Biochemist: A tyrosine on a loop of the target sits against several of our antibody's heavy-chain side chains at once. The target is a DUF1934 domain-containing protein from Ruminococcus, and the binder is an Fv.

Target sequence: MESVLITMKTRQITPDGDEETELMTTGTCEMRDDTLQLSYEDTDATGFAGSTTTIQVANESLVTILRTGTANSNLTLETGRKHFCLYQTPYGAMTIGVQAKRLLCELEESSGSVEMEYIIDMNANFLSENTITIHWKRQEPQENTKGTK

Starting Fv: VH: EVQLVESGGGLVQPGGSLRLSCAASGFILSGHFMNWVRQAPGKGLEWVGEILDIYMDGTTHYAESVKGRFTISRDDSKNSLYLQMNSLKTEDTAVYYCARDNKNYNILFGPRLGIGPWGQGTTVTVSS VL: DIVMTQTPLSLSVTPGQPASISCKSSQSVIFQGSRNFLNWVLQKPGQSPQRLIYEASNRASGVPDRFSGSGSGTDFTLKISRVEAEDVGVYYCMQVLTGHTFGQGTKLEIK

Structural biologist: That is Tyr91. Target residues take no prefix, while H: and L: mark the heavy and light chains, each numbered sequentially. Every structure and binding effect here is computed, and none has been checked by experiment.

Biochemist: The starting Fv is our template until a variant outranks it. In CDR-H3, H:Asn104 hydrogen-bonds to Glu19 and, through its backbone, to Tyr87. What does H:N104K do?

Structural biologist: It is predicted to be neutral, so the template stands. Lysine could pair with the glutamate, but the model is too uncertain to place it.

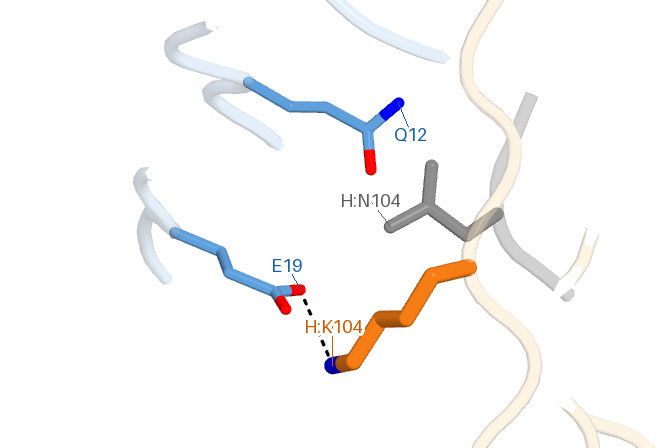
H:N104K near Gln12 and Glu19, with the old side chain gray, the new one orange and target residues blue. Only one of the repeated predictions is pictured each time, with dashes for its possible hydrogen bonds; only those that persist from model to model count as bonds in the text.

Biochemist: H:Phe33 in CDR-H1 rests against Tyr91. What about H:F33S?

Structural biologist: Predicted affinity is about the same, and phenylalanine stays. The serine's position is unclear, but the result suggests the ring is dispensable.

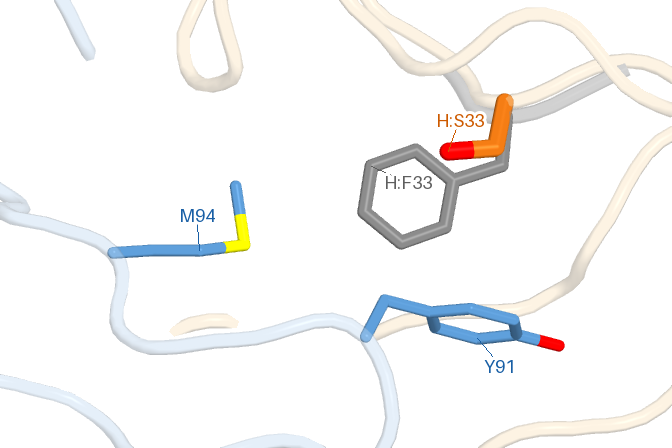
H:F33S overlaid on the earlier pose, beside Tyr91 and Met94.

Biochemist: H:M56T replaces a CDR-H2 methionine that grazes Tyr91 and Met94. How does it fare?

Structural biologist: It scores below the template, with no reliable geometry to say why. Perhaps a short, branched side chain fits less well than flexible methionine.

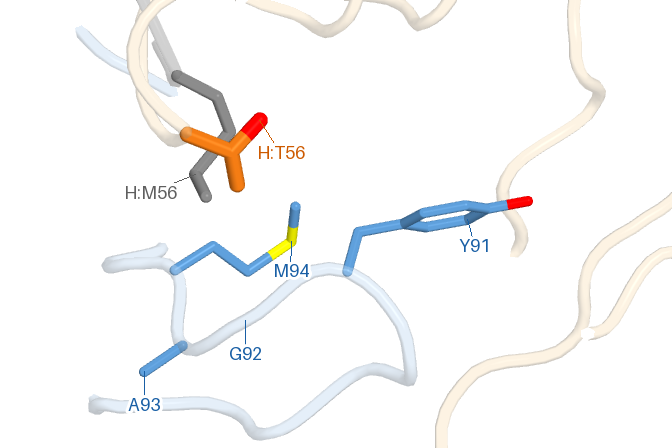
H:M56T beside the stretch from Tyr91 to Met94.

Biochemist: And H:K103L, where the CDR-H3 lysine has no lasting contact with the target?

Structural biologist: That replacement is predicted to be beneficial and enters the template. Leucine makes no consistent contact either. Elsewhere, H:Leu113 now meets Tyr91, and H:Phe109 gains a backbone hydrogen bond to Tyr87 while leaving Met8. The effect may be indirect, through how the loop settles.

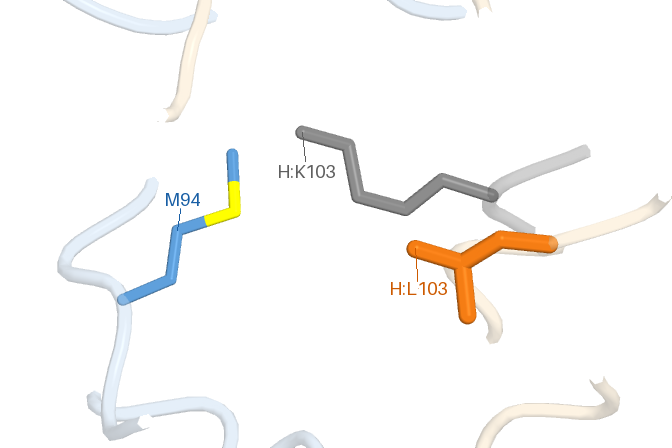
H:K103L shown with Met94.

Biochemist: In CDR-L3, L:His100 only brushes Tyr91. What happens with L:H100V?

Structural biologist: It comes out level, so we keep histidine. Valine doesn't engage the target, and H:Glu50 loses its contact with Tyr91, apparently at little cost.

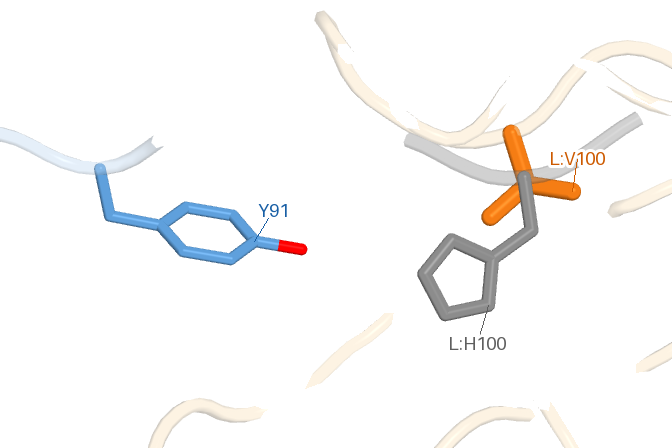
L:H100V shown with Tyr91.

Biochemist: H:Tyr55 in CDR-H2 lies against Met122, Asn125 and Leu127 and hydrogen-bonds to the Phe126 backbone. What if H:Y55F removes its hydroxyl?

Structural biologist: The prediction is neutral, and the template is unchanged. Phenylalanine gives up the hydrogen bond, keeps the packing and adds Met94, while H:Glu50 again leaves Tyr91. The ring probably matters more than the hydroxyl.

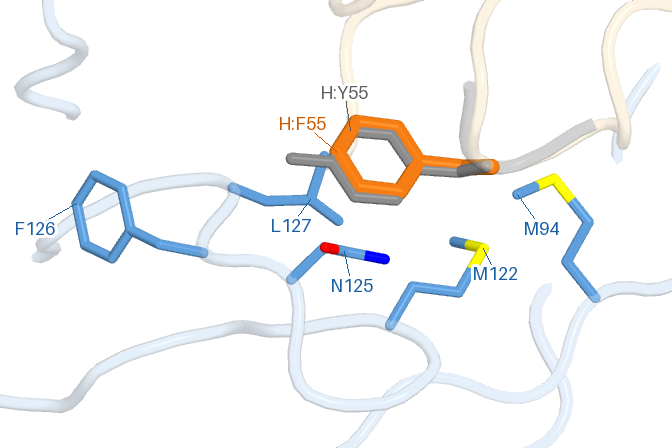
H:Y55F among Met94, Met122, Asn125, Phe126 and Leu127.

Biochemist: The next step is H:L113R, at the CDR-H3 leucine touching Tyr91. What is the result?

Structural biologist: It is expected to hurt. The arginine cannot be placed with confidence, but a long, charged side chain may be a poor substitute for compact nonpolar packing against that ring.

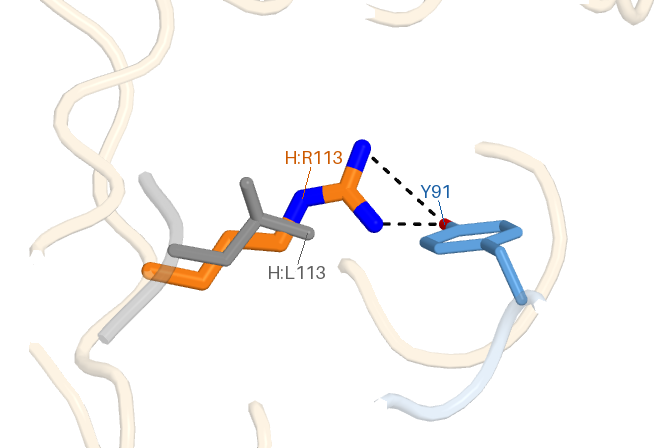
H:L113R beside Tyr91.

Biochemist: L:Ser34 in CDR-L1 makes glancing contact with Asp44 and Ala49. How does L:S34T compare?

Structural biologist: Predicted affinity is lower, so serine stays. The new pose is uncertain, and such faint contacts don't explain why an extra methyl group matters.

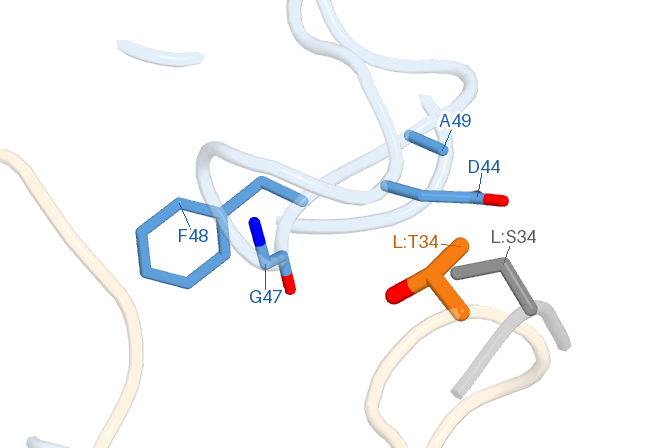
L:S34T near Asp44, Gly47, Phe48 and Ala49.

Biochemist: H:Gly110 in CDR-H3 hydrogen-bonds to Thr46, backbone to backbone. What does H:G110F do?

Structural biologist: It is predicted to be deleterious, and no dependable pose emerges. Glycine probably permits a close approach or a backbone turn that a bulky ring would disturb.

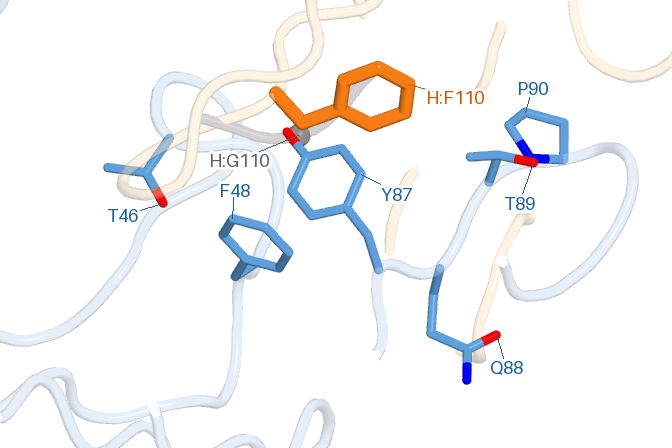
H:G110F with Thr46, Phe48 and Tyr87 through Pro90.

Biochemist: In the same loop, H:Tyr105 nestles against Tyr87, Met94 and Leu127, its backbone bonded to Gln12. And H:Y105D?

Structural biologist: That comes out behind in the prediction. Where the aspartate sits is unresolved, but it likely sacrifices the ring's packing and brings a charge to a largely nonpolar patch.

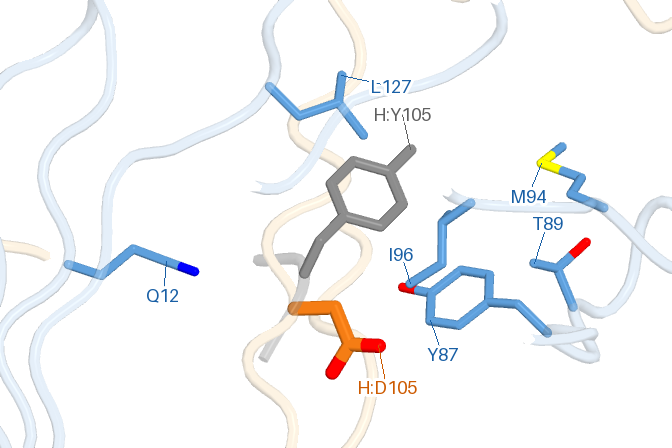
H:Y105D with Gln12, Tyr87, Met94 and Leu127.

Biochemist: H:Gly31 in CDR-H1 has no regular partner on the target. What about H:G31R?

Structural biologist: Predicted affinity is far higher, and arginine joins H:Leu103 in the template. It lies along Pro15, forms a salt bridge with Asp16 and hydrogen-bonds to the backbones of Phe126 and Leu127. Its length and charged tip seem to let it span two separate segments of the target.

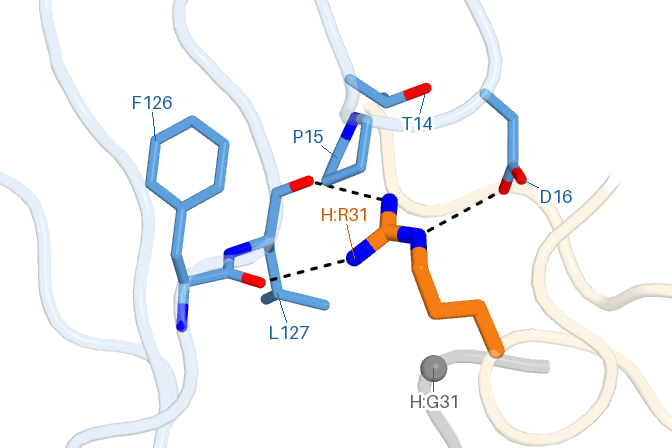
H:G31R with Pro15, Asp16, Phe126 and Leu127.

Biochemist: Back at L:His100, on the fringe of Tyr91, how does L:H100N do?

Structural biologist: It scores alongside the template and isn't kept. Like valine, asparagine finds no stable contact, so this position appears to contribute little.

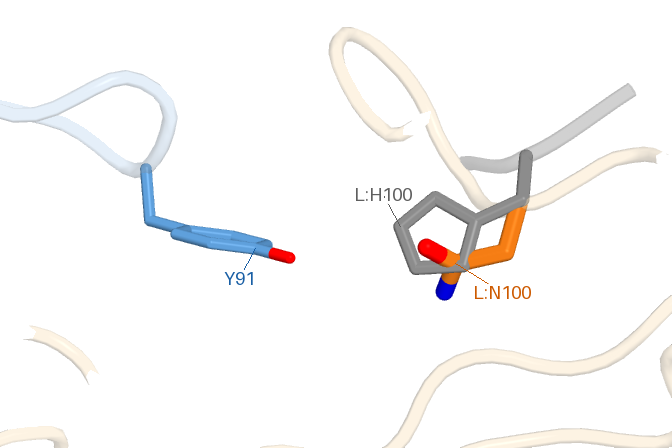
L:H100N shown with Tyr91.

Biochemist: H:Phe33 still leans on Tyr91. What does H:F33N change?

Structural biologist: The replacement is predicted to be neutral, and phenylalanine remains. Asparagine hardly reaches Tyr91, but H:Leu103 now contacts that ring, while H:Met56 leaves Thr89 and H:Asn104 loses its backbone bond to Tyr87. Together with the serine variant, this suggests the position needn't be aromatic.

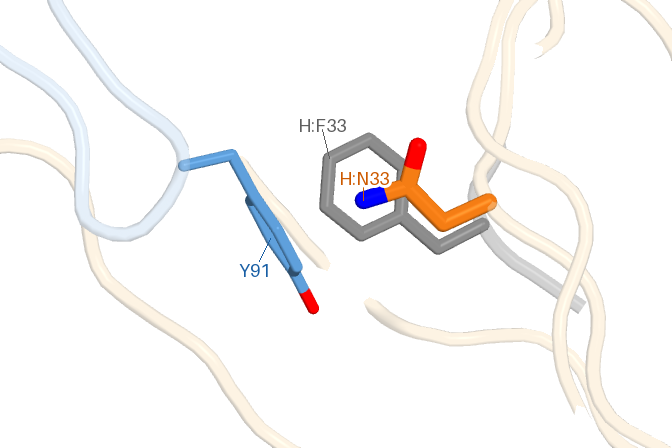
H:F33N beside Tyr91.

Biochemist: H:R31S replaces the arginine that contacts Pro15, Asp16, Phe126 and Leu127. Where does it rank?

Structural biologist: It scores far below the template. Serine merely skims Asn125, H:Ile28 loses Pro15 and Asp16, and H:His32 loses its bond to Asp16. H:Arg100 picks up a salt bridge to Asp16, H:Met56 meets Gly92 and H:Tyr105 meets Ile96, evidently without making up the difference. Like glycine, serine presumably lacks the reach and charge to anchor CDR-H1.

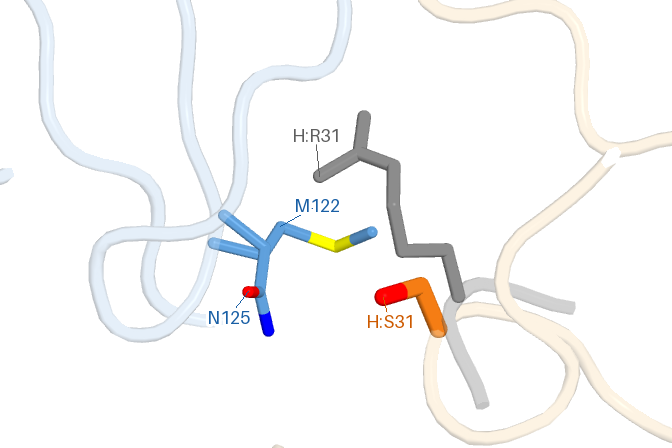
H:R31S near Met122 and Asn125, with the old binder overlaid on the new pose.

Biochemist: In the current template, H:Asn104 bonds to Glu19 and Tyr87 as it does at the start. What does H:N104K do here?

Structural biologist: Here it is expected to help, and it is carried forward. Lysine forms a salt bridge with Glu19, and the backbone bond to Tyr87 goes. L:Gly33 and L:Arg35 gain hydrogen bonds to the backbones of Ala49 and Ala45, respectively. Since this replacement is predicted to be neutral in the starting Fv, its value may depend on H:Leu103, H:Arg31 or both positioning the binder.

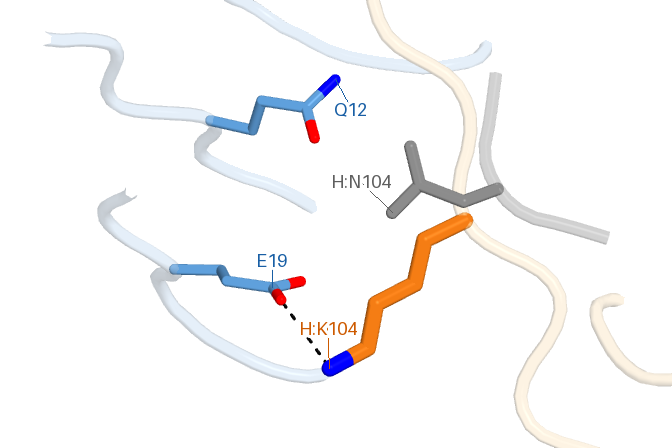
H:N104K with Gln12 and Glu19.

Biochemist: Which design ranks highest overall?

Structural biologist: The one combining H:G31R, H:K103L and H:N104K. It comes out far ahead of the start in the prediction, with a confidently modeled interface.

Its sequence: VH: EVQLVESGGGLVQPGGSLRLSCAASGFILSRHFMNWVRQAPGKGLEWVGEILDIYMDGTTHYAESVKGRFTISRDDSKNSLYLQMNSLKTEDTAVYYCARDNLKYNILFGPRLGIGPWGQGTTVTVSS VL: DIVMTQTPLSLSVTPGQPASISCKSSQSVIFQGSRNFLNWVLQKPGQSPQRLIYEASNRASGVPDRFSGSGSGTDFTLKISRVEAEDVGVYYCMQVLTGHTFGQGTKLEIK

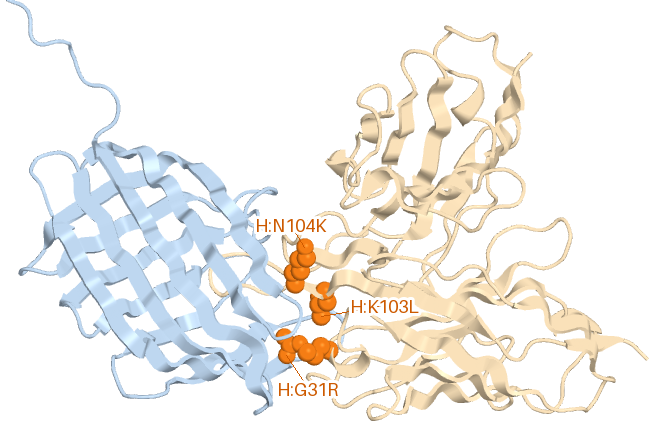
The whole complex, with the target pale blue, the binder pale orange and the side chains that differ from the start as orange spheres.

Biochemist: So what does this target want from a binder?

Structural biologist: The predictions favor long, positive side chains facing its acidic residues: above all H:Arg31 at Asp16 and, in a suitable background, H:Lys104 at Glu19. They also prefer leucine to lysine at H:103, probably for loop shape.

Much of the modeled packing comes from CDR-H3. Aromatic H:Tyr105 covers Tyr87 and Leu127, while H:Ile107, H:Leu108 and H:Phe109 lie on mostly nonpolar strand residues, though no step tests those three. Either ring tried at H:55 serves, and H:33 and L:100 tolerate the replacements tried despite lying near Tyr91.

The predictions argue against a small residue at H:31, aspartate at H:105, arginine at H:113, bulk at H:Gly110, and threonine in place of H:Met56 or L:Ser34.